User: Which surface of the target, a DinB-like domain-containing protein from Chloroflexota, does this 91-residue minibinder cover?

Target: MNERERIIVEFDKSRERMRAVVAQADLRQTIYPRWTMKEVLDHISGWDDAVILILKALINGVSEDMPSVRGINLYNEETVATRQALSYEHSLREWEASREAMKKLIREVPDEKMTAVFPFPWGGGGNVAEMLAIFYEHEREHAEEIHGILEKGR

Starting binder: MSYEEYIERLSPEQRRAARELYSLVKRYLEKRGERLTPESLVKAFVEDRDFRIRFLSKGGKIFKILGPDIYSRIFKFLFAELADEYKIFDV

In silico complex, binder last:
Amino acid sequence: MNERERIIVEFDKSRERMRAVVAQADLRQTIYPRWTMKEVLDHISGWDDAVILILKALINGVSEDMPSVRGINLYNEETVATRQALSYEHSLREWEASREAMKKLIREVPDEKMTAVFPFPWGGGGNVAEMLAIFYEHEREHAEEIHGILEKGR
Amino acid sequence: MSYEEYIERLSPEQRRAARELYSLVKRYLEKRGERLTPESLVKAFVEDRDFRIRFLSKGGKIFKILGPDIYSRIFKFLFAELADEYKIFDV
């Protein structure tokens, strides 16, 4: 299994864990301070957007200024606030669609770009595999935290 | 209450930031050949990832001035009536 396909398998594993908690969540229940499941999905979608932009820039050999470089907390709050007026159904569809678009781009990264070093959307730097590992672990961590929160609420 | 009535009730600094946000959004849509309408804004937000990301990047200082509640309320004026009506992802 090549590196791109291994990475996609890790994203699929993380997404399946997240789907399990999405299916169990009460839509009115606060998961984190001030966030319901909708805000969690919107937060994840916002970072899929940032990763997609960087992948496109890498594939096309261009530089791109990332809005998230100015602050992770600022980006997180803006991402959620912008989508607040949109429905939960929109959030679910965006969450699914953005991930599929990202996985398509992962498959399109040329072999010679896989080792290139570039700044990550959330700060720091490394190559594509290192960036993507942080990101699939990010969703897995949300899924595990939410699972624990839902178990305690039983 | 109208959007303009709401903006006039903000502090002077917040009102300026809100108008700057409106100008940024309008200018972006005009570069695409579109007038700012609820429909064009929703379409751009849904379909155009660069709009979503570039908009947030330009808005960072504006967001700090407005805070999450005012910022969200501005988007409610711009989106909320149309989001339910158009069902953004009913496909």

Advisor: It covers a mostly helical surface that mixes the acidic target residues D49, E64, E78 and E94 with the nonpolar P67, L74, A81, A85 and L86. All structures and binding outcomes here are computed predictions, not measurements.

User: What does F to L at position 45, in the binder's third helix, do?

Advisor: Predicted binding is weaker, so the starting design remains the incumbent. F45 rests against target T82, R83 and L86, whereas the leucine variant has no reliable placement. The smaller side chain may fill that patch less well.

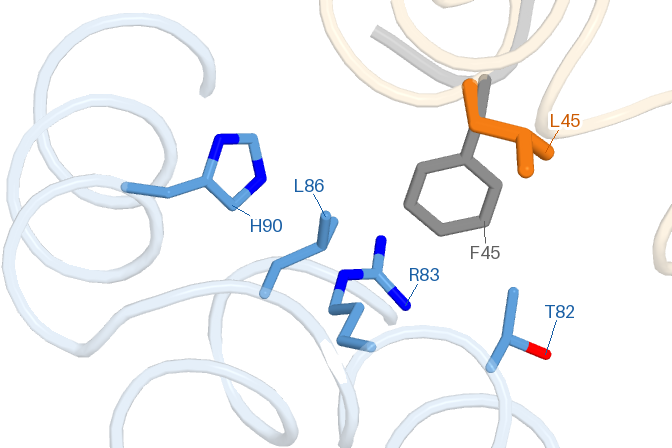
F to L at position 45, with the old side chain gray, the new one orange and target T82, R83, L86 and H90 blue. Each close-up shows one of several predicted models, with close polar atoms joined by dashes; the description keeps to bonds found in a majority of the models.

User: What about S to A at position 57 with V to A at position 91, both in loops?

Advisor: The predicted effect is negative. Binder S57 touches target P67, while V91 has no consistent partner. The variant's position on the target is uncertain, and neither substitution can be blamed alone.

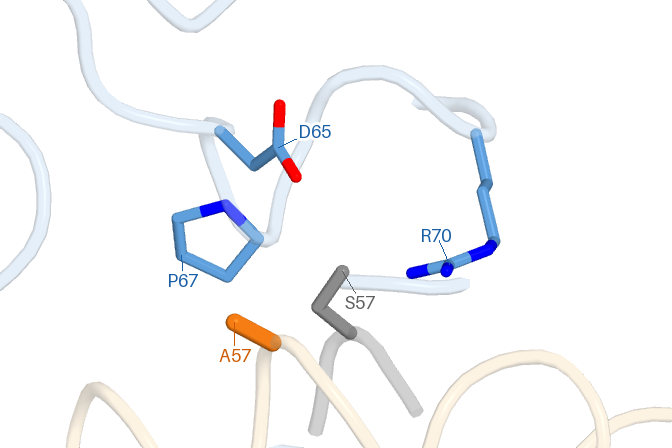
S to A at position 57, with target D65, P67 and R70.

User: And L to Y at position 56, in a loop, with S to A at position 57?

Advisor: This variant is much less likely to bind, by the model. In the incumbent, L56 lies against target E78 and S57 against P67; after the change, no dependable arrangement emerges. The bulkier tyrosine may crowd the loop, though the alanine could contribute.

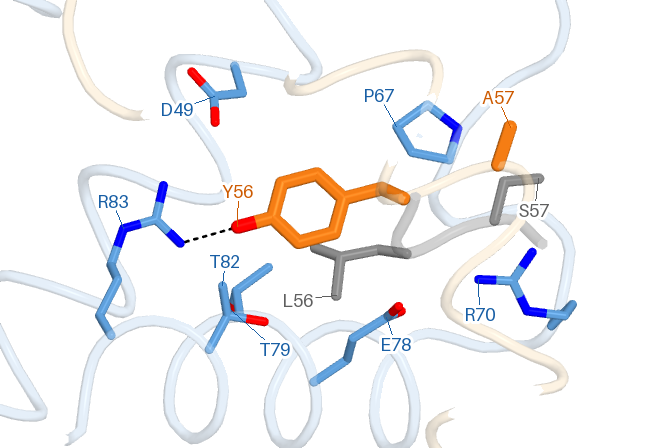
L to Y at position 56 and S to A at position 57, with target P67, E78, T79 and T82.

User: How does R to L at position 52, in helix 4, fare with F to T at loop position 89?

Advisor: The modelled interface deteriorates. Binder R52 forms salt bridges with target D49 and E94, which uncharged leucine trades for contact with target L53. The binder shifts, its P38 reaching target L86 as its F45 leaves R83 and L86. Position 89 has no steady partner either way, so the lost bridges are the likelier cause.

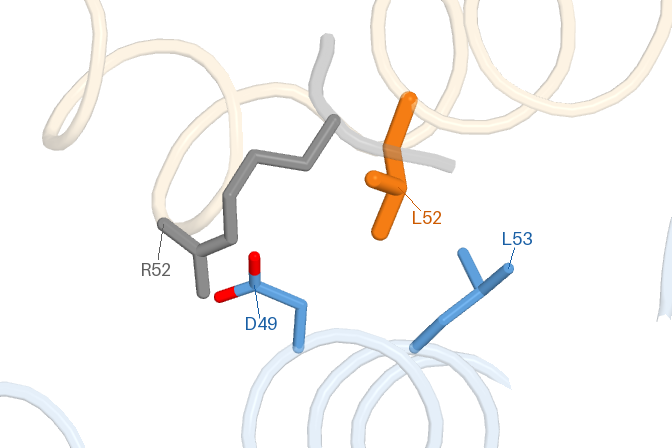
R to L at position 52, with the old binder overlaid on the new pose beside target D49 and L53.

User: What of G to F at loop position 60 with F to K at position 63, in helix 5?

Advisor: This is expected to be a much weaker binder. F63 lies across target L74, E77 and E78, and G60 only grazes E78. The variant cannot be placed with confidence. Losing the ring's broad surface could be responsible, as could adding bulk where glycine was.

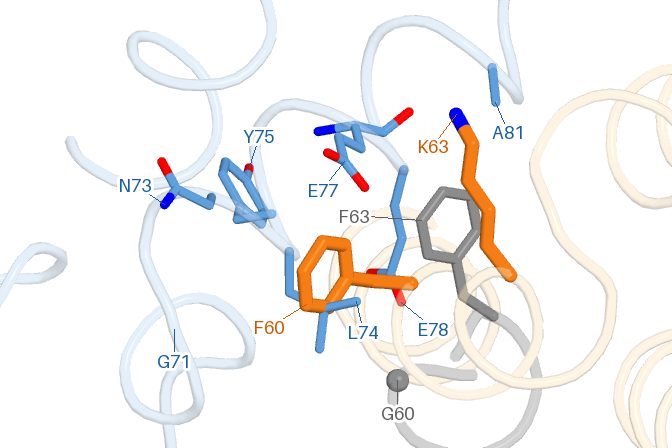
G to F at position 60 and F to K at position 63, overlaid on the earlier pose with target L74, E77 and E78.

User: Suppose we take R to A at position 52 and D to N at position 90, in the binder's tail?

Advisor: Predicted binding is far weaker, and no convincing complex emerges. Alanine cannot replace the arginine's bridges to target D49 and E94, while binder D90 has no stable contact to lose. That again suggests R52 matters, without isolating it.

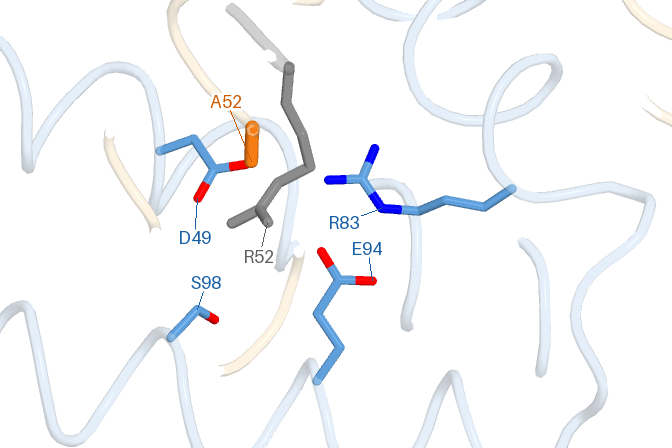
R to A at position 52, with target D49, R83, E94 and S98.

User: What does L to E at position 56 do alone?

Advisor: The predicted effect is strongly negative. Leucine sits against target E78, so glutamate would plausibly bring like charges together, although the variant's placement is too uncertain to confirm this.

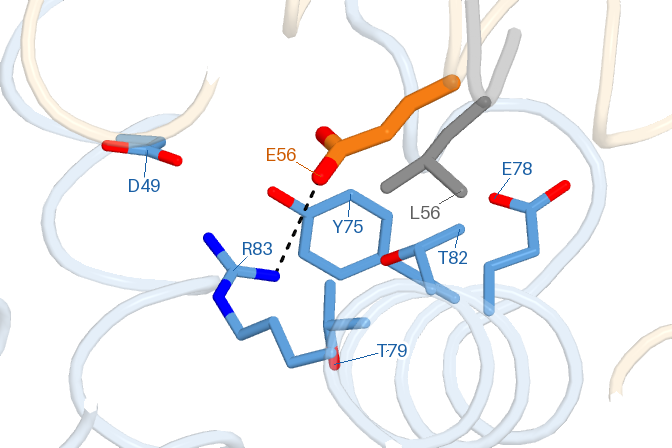
L to E at position 56, with target D49, Y75, E78 and T79.

User: And L to R at position 56?

Advisor: The variant is less likely to bind, by the model, though the drop is smaller than with glutamate. A positive charge might seem to suit target E78, yet no reliable binding arrangement appears. Since both charges do worse, leucine's nonpolar shape is probably what fits.

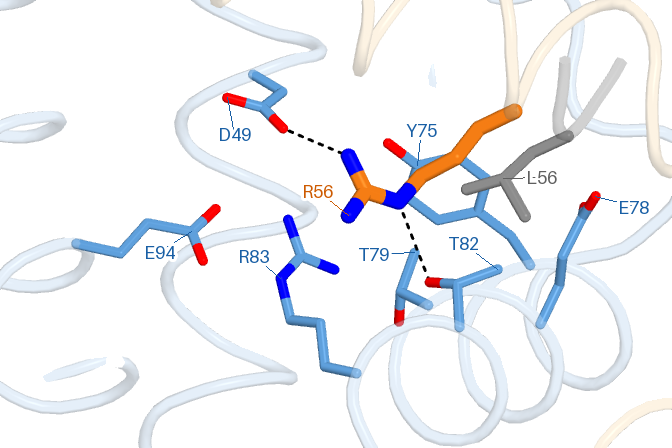
L to R at position 56, with target Y75, E78, T79 and R83.

User: What about I to V at position 53, in helix 4, with D to E at position 90?

Advisor: The modelled interface improves greatly, and this variant becomes the incumbent. V53 keeps isoleucine's contacts with target D49 and P67 and adds A50 and L53, while E90 just brushes target S87. Binder R49 gains a salt bridge to E94, D50 meets L53 and V46 meets L86, although F45 leaves its patch. The smaller valine may let helix 4 settle closer, but the two substitutions are not separated.

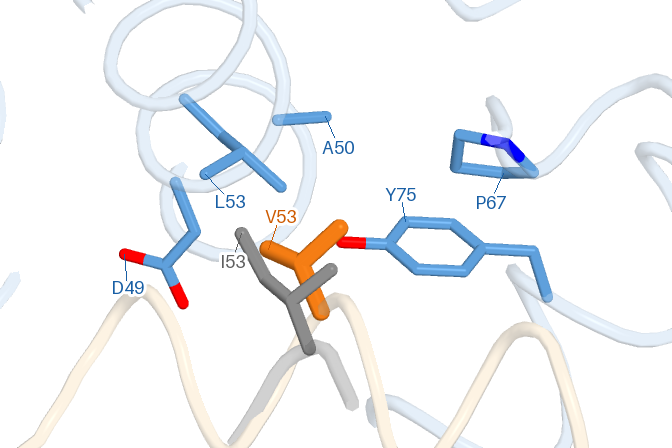
I to V at position 53, with target D49, A50, L53 and P67.

User: On that background, what does L to Y at position 56 do?

Advisor: Predicted binding is much weaker. The incumbent's L56 nestles among target Y75, E78 and T79, and the tyrosine variant has no trustworthy pose. This time tyrosine alone is responsible, probably because its ring is too large for the space.

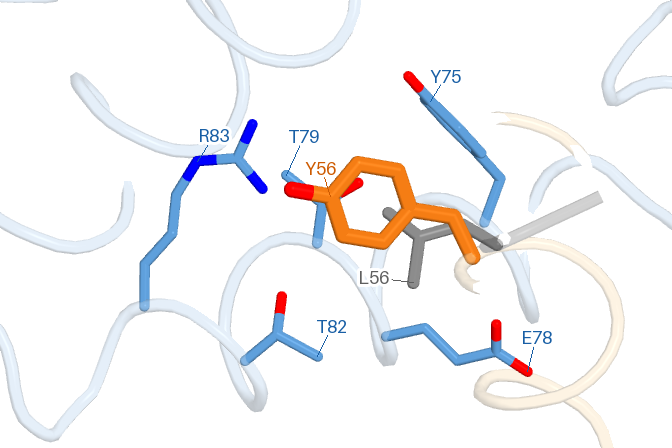
L to Y at position 56, overlaid on the earlier pose with target Y75, E78 and T79.

User: How about K to D at position 61, in helix 5?

Advisor: The predicted effect is positive, and D61 is carried forward. Neither side chain holds a steady target contact, and binder K76 loses touch with target Q84, so the contacts do not explain the gain. Reversing the charge near target R70 might help at longer range.

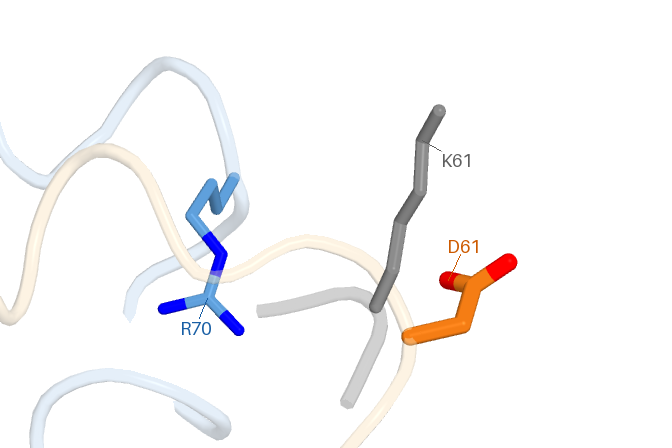
K to D at position 61, with target R70.

User: What follows from L to I at position 56 with E to K at position 90?

Advisor: The variant is expected to be a weaker binder, so the incumbent stays. I56 keeps target Y75 and E78 but loses T79 and a backbone hydrogen bond to R70, and binder S72 loses its hydrogen bond to Q84. K90, in place of a glancing touch on target S87, meets K38 and hydrogen bonds with Q84 and A85. Binder D61 also gains a salt bridge to R70, and R49 a hydrogen bond to S98. These additions do not compensate, perhaps because isoleucine branches too near the backbone, though the lysine may share the blame.

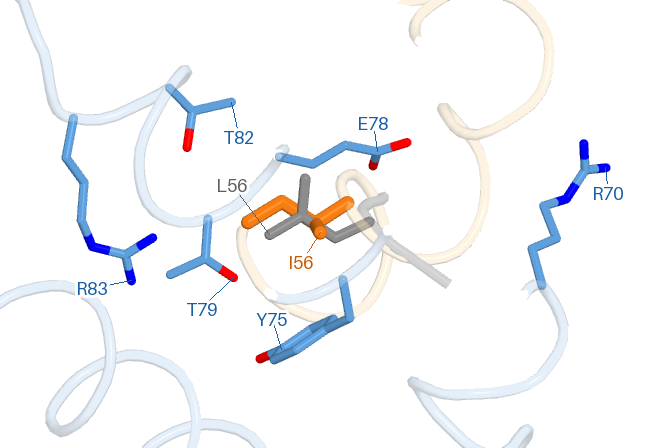
L to I at position 56, with target R70, Y75, E78 and T79.

User: And V to I at position 46, in helix 3, with R to N at position 52?

Advisor: The modelled interface deteriorates sharply. N52 still reaches target D49 and E94, but through hydrogen bonds instead of salt bridges. I46 leans on target H90 and R93, where valine only skims L86 and H90. Binder D50, V53 and L56 lose L53, P67 and T79 respectively, despite gains at F45 and R49. Lost positive charge would fit all the substitutions at position 52, though none comes alone.

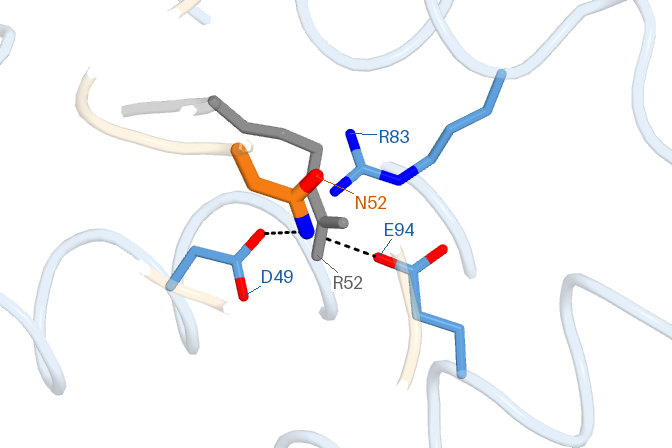
R to N at position 52, with target D49, R83 and E94.

User: What about S to A at position 72, in helix 6, with K to S at loop position 87?

Advisor: Predicted binding is stronger, and both substitutions join the incumbent. A72 stays against target A81 and Q84 while giving up serine's hydrogen bond to Q84. Binder position 87 has no lasting contact before or after. Alanine may stabilize the helix and suit the nonpolar A81, but the contacts do not show which substitution helps.

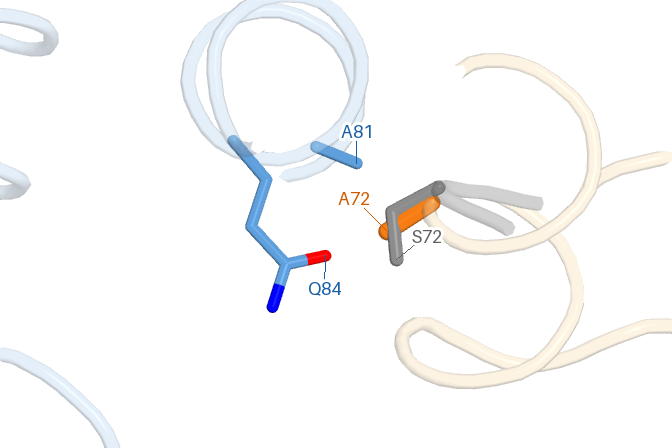
S to A at position 72, with target A81 and Q84.

User: How does K to Y at loop position 58 fare with E to R at position 90?

Advisor: The predicted effect is strongly negative. K58 lies along target R70 and makes a backbone hydrogen bond to it, whereas tyrosine only grazes D65 and R70. Position 90 moves from the edge of target S87 onto A85. Binder F45 regains its original patch, but V46 loses L86, and R49 loses S98 and its bridge to E94. This suggests a less favorable seating, which either substitution could cause.

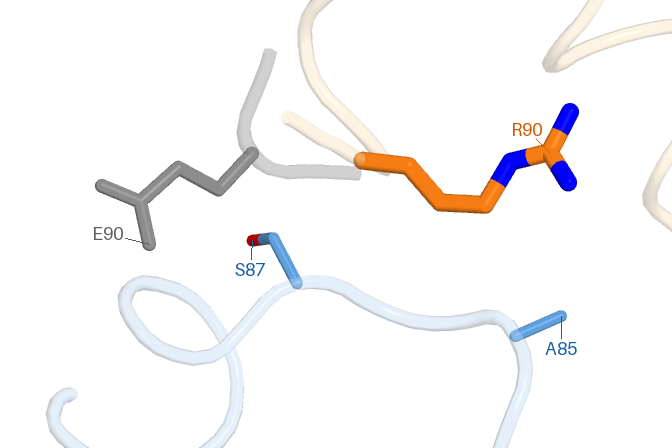
E to R at position 90, with the old binder overlaid on the new pose beside target A85 and S87.

User: And F to I at position 63 with K to F at position 76, in helix 6?

Advisor: By the model, this variant is far less likely to bind. I63 retains target E77 and E78 but loses L74, and F76 retains A85 but loses Q84. Again binder F45 returns to its patch while V46 and R49 lose the same partners. Isoleucine may lack the ring's reach, although its effect is not isolated.

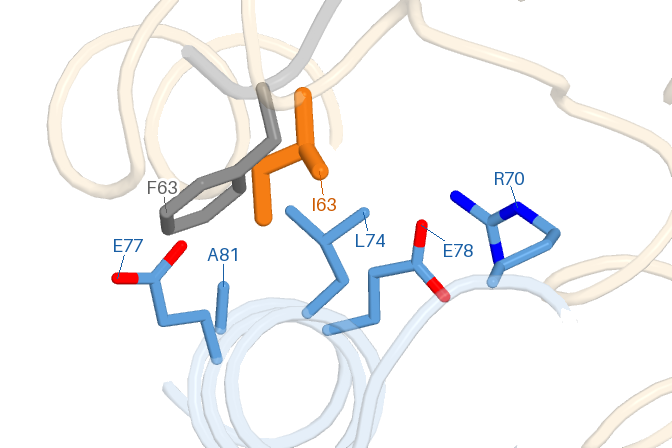
F to I at position 63, with target L74, E77, E78 and A81.

User: Which design is best overall?

Advisor: The incumbent is expected to be a much stronger binder than the start, and its interface is predicted with confidence. It carries I to V at position 53, K to D at position 61, S to A at position 72, K to S at position 87 and D to E at position 90.

Final binder: MSYEEYIERLSPEQRRAARELYSLVKRYLEKRGERLTPESLVKAFVEDRDFRVRFLSKGGDIFKILGPDIYARIFKFLFAELADEYSIFEV

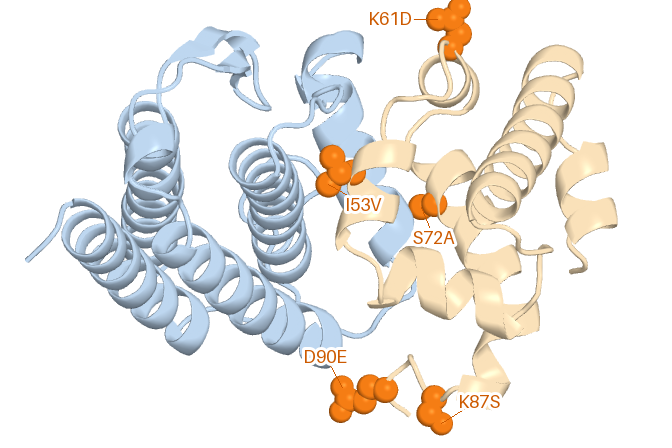
The final complex, with the target pale blue, the binder pale orange and side chains that differ from the start as orange spheres.

User: What does this target want from a binder?

Advisor: The predictions favor arginines at binder positions 49 and 52 facing target D49 and E94, with a compact valine at 53 against target A50, L53 and P67. Binder D50 and R54 add salt bridges to K56 and E64.

Along the target helix from L74 to Q84, they favor leucine at binder position 56, phenylalanine at 63 and a small side chain at 72. Binder K58 lies against R70, and V46, I88 and F89 cover L86. Aspartate is preferred to lysine at 61.

The clearest thing to avoid is a charge or a bulky ring at 56, and leucine at 45 is disfavored in the starting design. Paired substitutions also argue, less directly, against removing the charge at 52 or the ring at 63, and against aromatic side chains at 58, 60 and 76 or a positive charge at 90.